# A nanobody against a bacterial DUF6378 domain-containing protein

Target sequence: MKGKAMLRRAAAVVDARRALYGEPRRSMEAVAKRWSITLGYPVTPAQVVLCLIDLKLARLARDPHHTDSILDVAGYAAVLAEVTR

Starting nanobody, numbered sequentially along the chain: QVQLVESGGGSVQAGGSLRLSCAASGNVLALVRMGWFRQGPGKEREGVASINPVSGRTYYTDSVKGRFTISQDNAKNTIYLQMNSLKPEDTAMYFCAGTVSFLAGYLNPGDYDYWGRGTQVTVSS

The predicted pose of the binder on its target:
């Protein structure tokens, strides 16, 4: 798959998930609140997104051909841009 | 949004063949997995076959391996299920489904977001 086609698909996935599950910012804020309680320390929405990217990079370190993780990294980068505005 | 429309169902005798089609429209690039599910009378919906539209990788439930083949035509945004050597136990309503979740199991109906209306397949002995 060409890189441009990957980015277009990532955009489509982000849009579909927004329609089904709501705005990514609100989801990341909710997760940050839960993780702050779990860790006993303030966690930001940006930190949540970065940790989710790290999870996908760990999978890609074992299998760089894992297309679903590649697509997720692209999608989470877009989400990171939204939550850091 | 994604719309899925099945066709190709019908009645056949045991040993016969059918080919199901599912045309996807709308935000089809969002689909990271598509598949076929079936529900027999009084039974729960079960996975039959699925395909990753990007990698082309396929998965089958054990009872259909060697008899059913899932395939795709990405130019038409369509997936197919070729069903050969049909048995009476294959009688069911067959549904096309799609998901935007990479966490979805390959054949778990609870993990799929979009569903067609279904097409009936009846196999008589």
């Amino acid at each position: 798959m060409k890189g441009k086609a990957m980015l277009r698909r990532a955009a489509a996935v982000v849009d579909a998930r927004r329609a089904l599950y709501g705005e990514p910012r609100r989801s990341m804020e909710a997760v940050a609140k839960r993780w702050s309680i779990t860790l006993g320390y303030p966690v930001t929405p940006a930190q949540v997104v970065l940790c989710l990217i790290d999870l996908k990079l760990a999978r890609l370190a074992r299998d760089p051909h894992h297309t679903d993780s590649i697509l997720d990294v692209a999608g989470y980068a877009a989400v990171l841009a939204e939550v850091t505005r | 949004q994604v719309q899925l429309v099945e066709s190709g169902g019908g009645s056949v005798q045991a040993g016969g063949s059918l080919r199901l089609s599912c045309a996807a429209s709308g935000n089809v690039l969002a689909l990271v997995r598509m598949g076929w599910f079936r529900q027999g009378p009084g039974k729960e919906r079960e996975g039959v076959a699925s395909i990753n539209p990007v990698s082309g990788r396929t998965y089958y439930t054990d009872s259909v391996k060697g008899r059913f083949t899932i395939s795709q035509d990405n130019a038409k945004n369509t997936i197919y299920l070729q069903m050969n050597s049909l048995k009476p136990e294959d009688t069911a309503m067959y549904f096309c489904a799609g998901t935007v979740s990479f966490l979805a199991g390959y054949l778990n109906p609870g993990d799929y977001d979009y569903w067609g209306r279904g097409t009936q397949v009846t196999v008589s002995s």

All structures and binding outcomes here come from computational prediction rather than measurement.

## 1. D113Q

Owing to D113Q, the complex is predicted to grow neither stronger nor weaker. The substitution removes a negative charge from the binder's CDR3. Neither version settles into a reliable placement on the target, so no contacts can be compared, and the starting sequence remains the parent.

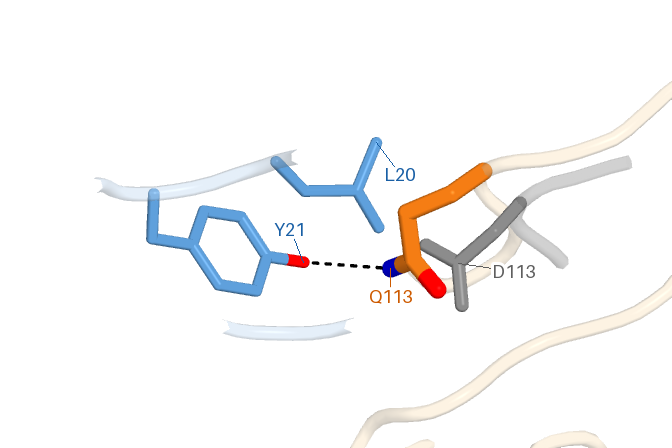
D113Q near target L20 and Y21, with the old side chain in gray, the new one in orange and target residues in blue. Here and below, any dashes link polar atoms that lie close in one sampled model; the text counts only contacts that most of the models share.

## 2. A30S+V32Y+R33L+V54Y

Should A30S+V32Y+R33L+V54Y be adopted, the target is expected to be held more weakly. The mutant adds bulky tyrosines to CDR1 and CDR2, introduces a small hydroxyl side chain and removes a positive charge. Its placement is as uncertain as the parent's, leaving the decline unexplained, and it is discarded.

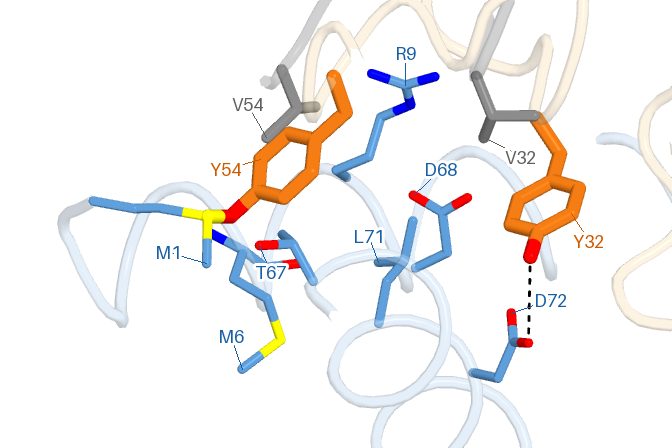
V54Y and V32Y with target residues including R9, T67, D68 and L71.

## 3. T99S+L103D

Introduce T99S+L103D and predicted binding improves. A credible binding arrangement now emerges, in which D103 of CDR3 forms a salt bridge with target K56, although it also lies near the like charge of target D72. Binder S99 makes no consistent contact. The charge pair plausibly helps to locate the loop, but the two substitutions are not tested separately. This mutant becomes the parent sequence.

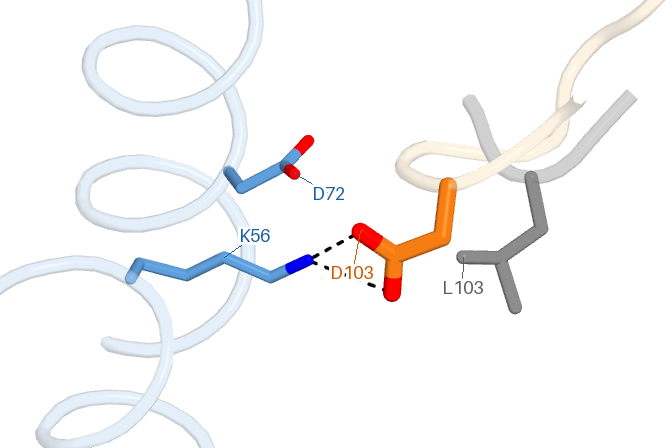
L103D with target K56 and D72.

## 4. L29F+N52M+S55K+F102G

The binder with L29F+N52M+S55K+F102G falls far below the parent sequence in predicted binding, and its placement becomes uncertain. In the parent, the L29 backbone hydrogen-bonds to target R9, N52 hydrogen-bonds to target D68, S55 grazes target T67, and F102 rests against target V13, L71 and D72. Methionine cannot reproduce the asparagine's hydrogen bond, and glycine has no side chain to replace the ring. Either loss could contribute, and the set is dropped.

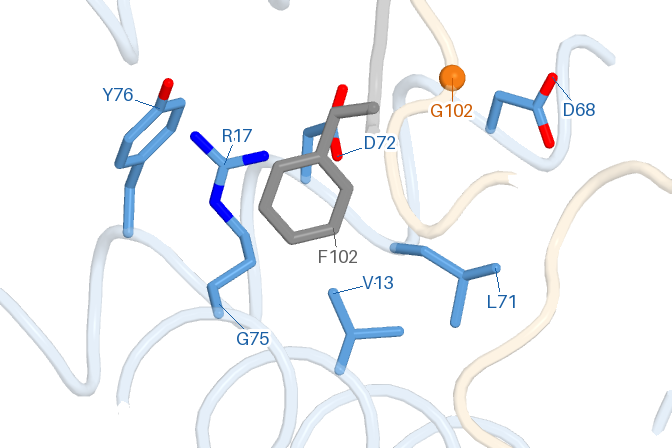
F102G with target residues including V13, L71 and D72.

## 5. Y114T

Owing to Y114T, the modelled complex weakens. The parent's Y114, in CDR3, lies against target L20, whereas the mutant has no dependable orientation. Threonine is probably too short to cover the leucine as the ring does, and tyrosine stays.

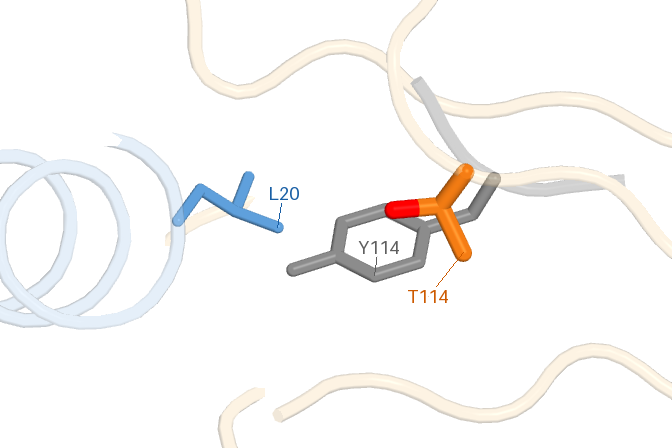
Y114T with target L20.

## 6. V100M

Should V100M be adopted, the predicted hold on the target loosens. Binder V100 sits against the small side chain of target A16, and with methionine the complex is no longer well defined. Both residues are hydrophobic, which suggests that the site prefers valine's compact shape to a long, flexible chain. Valine is retained.

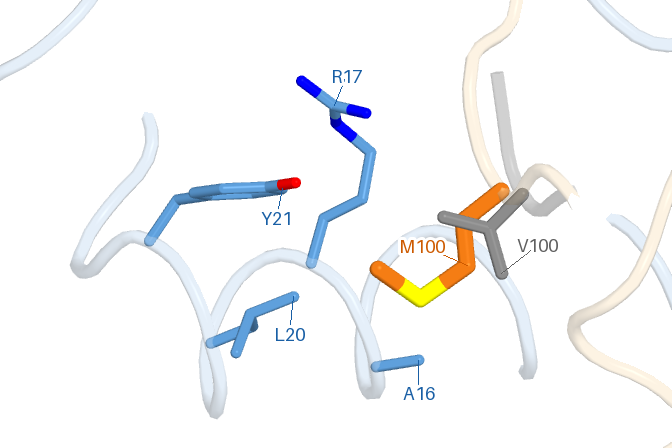
V100M with target A16, R17, L20 and Y21.

## 7. Y114Q

Introduce Y114Q and the result is a decline in predicted binding, again without a trustworthy placement. Glutamine reaches farther than threonine, but its polar amide is a poor partner for target L20. Together the two mutants suggest that the tyrosine's broad, flat surface matters, and the parent keeps it.

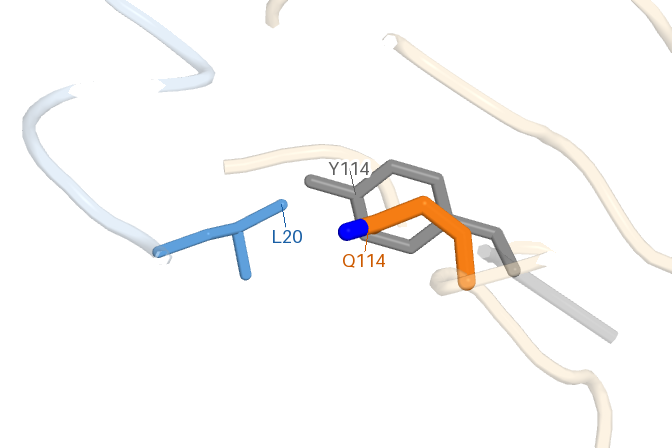
Y114Q with target L20.

## 8. P53Y+S101G

The binder with P53Y+S101G roughly matches the parent sequence in predicted binding. In CDR2, Y53 brushes target R9, where proline has no lasting contact. Binder position 101 only skims target R17, whether serine or glycine.

Elsewhere, binder L29 gains packing against target R9 and A12, and binder Y106 hydrogen-bonds to target D68, while binder N27 loses its hydrogen bond to the target's A12 backbone. These changes may offset one another. Neither substitution is carried forward.

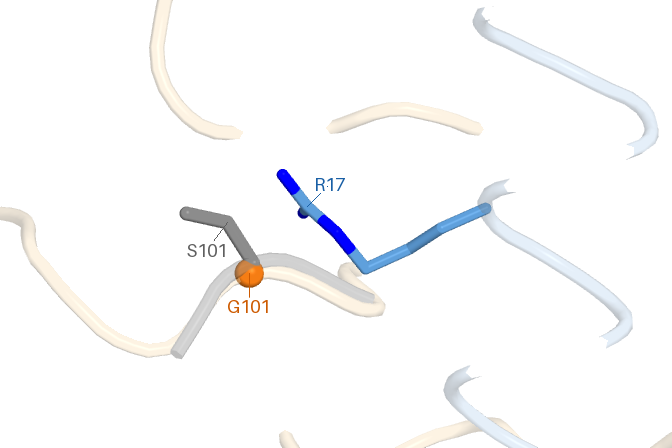
S101G with target R17.

## 9. F102H

Owing to F102H, the complex is predicted to strengthen. The phenylalanine in CDR3 contacts target V13, L71 and D72, whereas histidine settles against target D68, and binder V100 now also reaches target L20. A smaller, polar ring able to donate hydrogen bonds probably suits this acidic patch better. This mutant becomes the parent sequence.

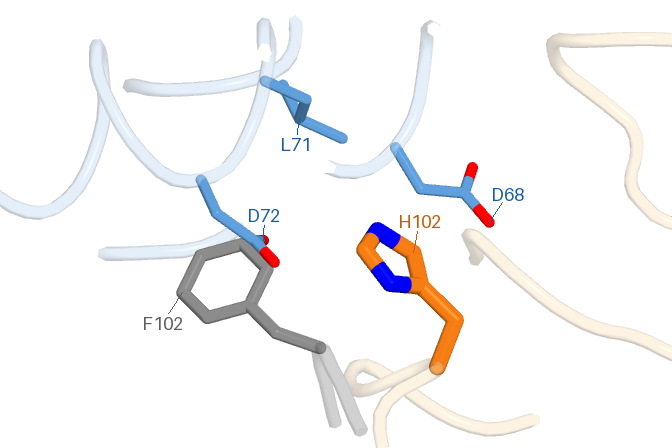
F102H with target D68, L71 and D72, the old binder superimposed on the new pose.

## 10. L29D+A30S+H102F+D103F

Should L29D+A30S+H102F+D103F be adopted, the target is expected to be held far more weakly. In the parent, L29 meets target R9 through packing and a backbone hydrogen bond, A30 touches target A12, H102 lies against target D68, and D103 pairs with target K56. The mutant has no reliable placement. Phenylalanines at binder positions 102 and 103 remove polar groups from a charged region, a likely cost, although the CDR1 substitutions may also contribute. None is kept.

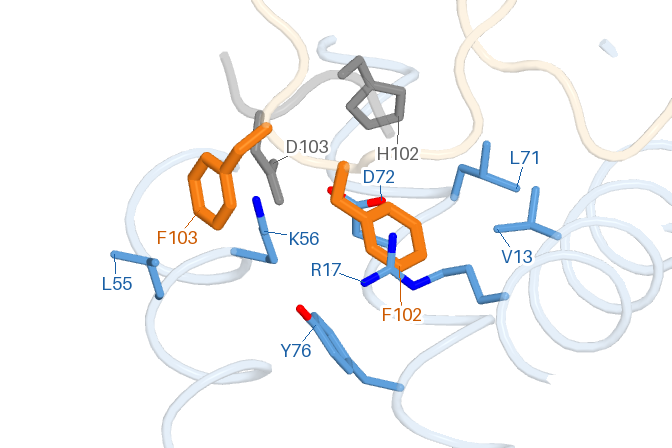
H102F and D103F with target residues including K56, L71 and D72, the mutant superimposed on the parent's pose.

## 11. N27F+H102Y+D113I+Y114W

Introduce N27F+H102Y+D113I+Y114W and predicted binding drops steeply, leaving the orientation unresolved. The parent's N27 hydrogen-bonds to the target's A12 backbone, while its D113 hydrogen-bonds to target Y21 and, with Y114, flanks target L20. Phenylalanine and isoleucine side chains cannot make those bonds. Larger rings may also fit poorly where binder H102 meets target D68 and at binder position 114. The effects cannot be separated, and the parent stands.

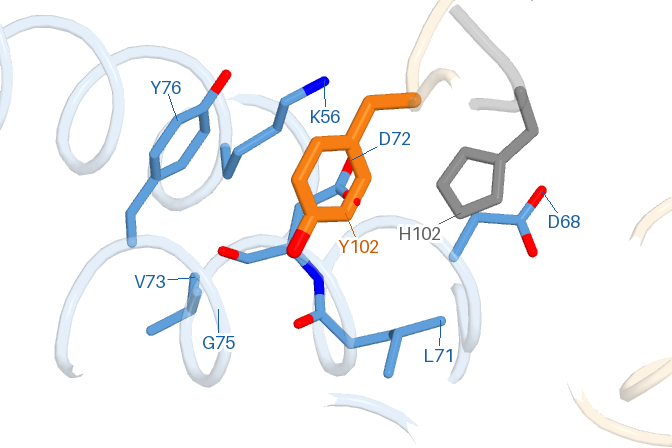
H102Y with target residues including D68, L71 and D72, the mutant superimposed on the parent's pose.

## 12. L29D+V32L+R57N+D113E

The binder with L29D+V32L+R57N+D113E is predicted to outbind the parent sequence. In CDR1, D29 preserves leucine's packing and backbone hydrogen bond with target R9 and adds a salt bridge to target R8. The longer L32 fits against target V13 and L71, which valine only grazes.

Binder E113 maintains aspartate's contacts with target L20 and Y21, and binder position 57 has no stable contact before or after. The CDR1 changes offer the likeliest explanation, though neither is isolated. All four substitutions enter the parent sequence.

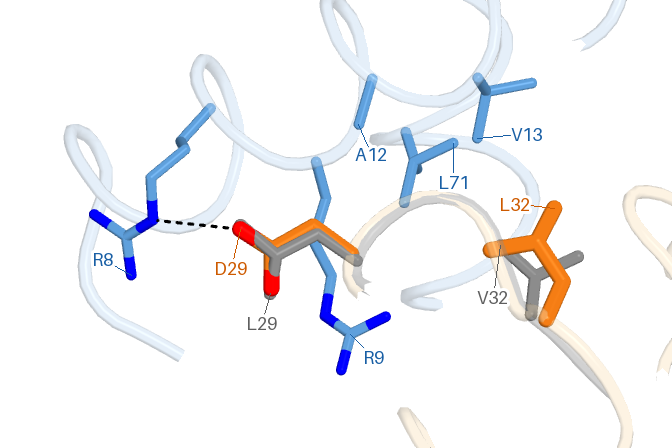
L29D and V32L with target R8, R9, A12, V13 and L71.

## 13. V28T+H102F

Owing to V28T+H102F, the modelled complex weakens greatly. Binder position 28 has no consistent contact in either form. The parent's H102 lies against target D68 and by now also hydrogen-bonds to target D72. Phenylalanine gives up that bond and instead contacts target V13, R17, D72 and Y76.

Binder V100 loses target L20, while binder D103 regains the salt bridge to target K56 that has lapsed in the parent, along with its proximity to target D72. In agreement with mutant 9, broader packing seems not to compensate for histidine's polar fit. The pair is rejected.

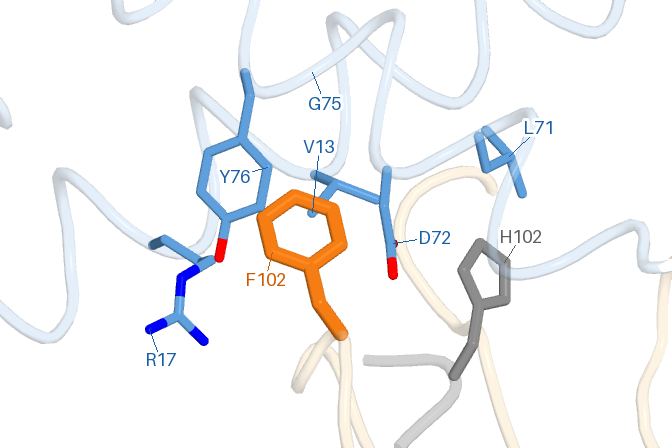
H102F with target residues including V13, R17, D72 and Y76, the old binder superimposed on the new pose.

## 14. V54T

Should V54T be adopted, a weaker hold on the target is predicted. Binder V54 nestles against target M1, R9 and T67. Threonine keeps the T67 contact and hydrogen-bonds to R9, but gives up the packing against M1 and R9, and binder V100 again loses target L20. The new bond apparently does not repay these losses, so valine remains.

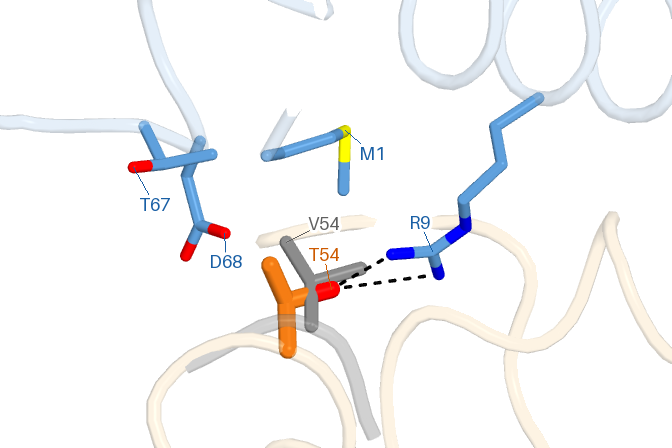
V54T with target M1, R9, T67 and D68.

## 15. P53T

Introduce P53T and computed binding improves. The proline in CDR2 makes only glancing contact with target R9, whereas threonine hydrogen-bonds to it. Binder D103 also recovers its salt bridge with target K56, still close to target D72, although binder V54 loses its packing against target M1 and R9. Here the hydroxyl replaces a residue that offers little contact, which may explain the contrast with V54T. This mutant becomes the parent sequence.

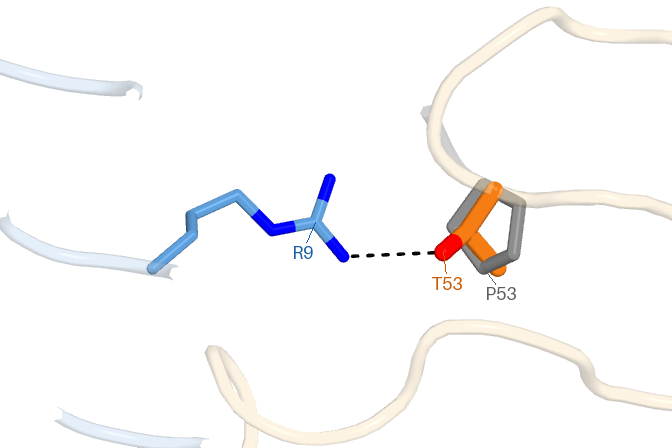
P53T with target R9.

## 16. H102V+Y114I

The binder with H102V+Y114I underperforms the parent sequence in predicted binding. Its V102 still touches target D68 but cannot supply histidine's hydrogen bond to target D72. Its I114, though hydrophobic, does not sustain tyrosine's contact with target L20. Either loss could account for the decline, and neither substitution is kept.

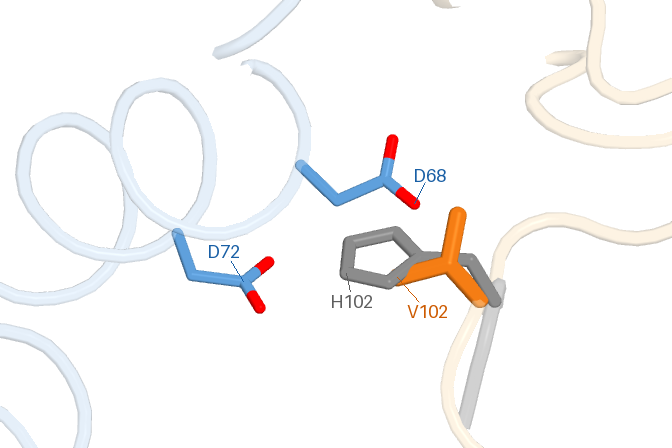
H102V with target D68 and D72.

## What the predictions favor

The best design is mutant 15, carrying L29D+V32L+P53T+R57N+T99S+F102H+L103D+D113E. Its predicted binding is far better than that of the starting nanobody, and its interface is modelled with moderate confidence.

Final sequence: QVQLVESGGGSVQAGGSLRLSCAASGNVDALLRMGWFRQGPGKEREGVASINTVSGNTYYTDSVKGRFTISQDNAKNTIYLQMNSLKPEDTAMYFCAGSVSHDAGYLNPGDYEYWGRGTQVTVSS

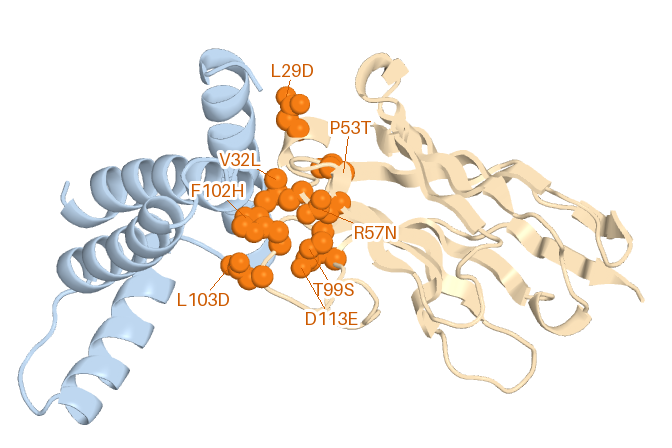
The final complex, with the target in pale blue, the binder in pale orange and side chains that differ from the start as orange spheres.

At the target's basic R8 and R9, the predictions favor an acidic binder residue at 29, a small hydroxyl at 53 and backbone hydrogen bonds from 29 and 31. Beside these, binder N27 hydrogen-bonds to the target's A12 backbone, and binder A30 and L32 cover the nonpolar surface of target A12, V13 and L71.

Around the target's D68, D72 and K56, they favor polar partners: asparagine at binder position 52, histidine at 102 and aspartate at 103, despite the last one's nearby like charge. Around target A16, L20 and Y21, the preferred binder residues are a compact valine at 100, an acidic hydrogen-bond acceptor at 113 and tyrosine at 114.

The predictions discourage phenylalanine at binder position 102, methionine at 100, threonine in place of valine at 54, and smaller polar residues at 114. An added hydrogen bond or a broader contact appears to help only when it is worth more than the interactions it displaces.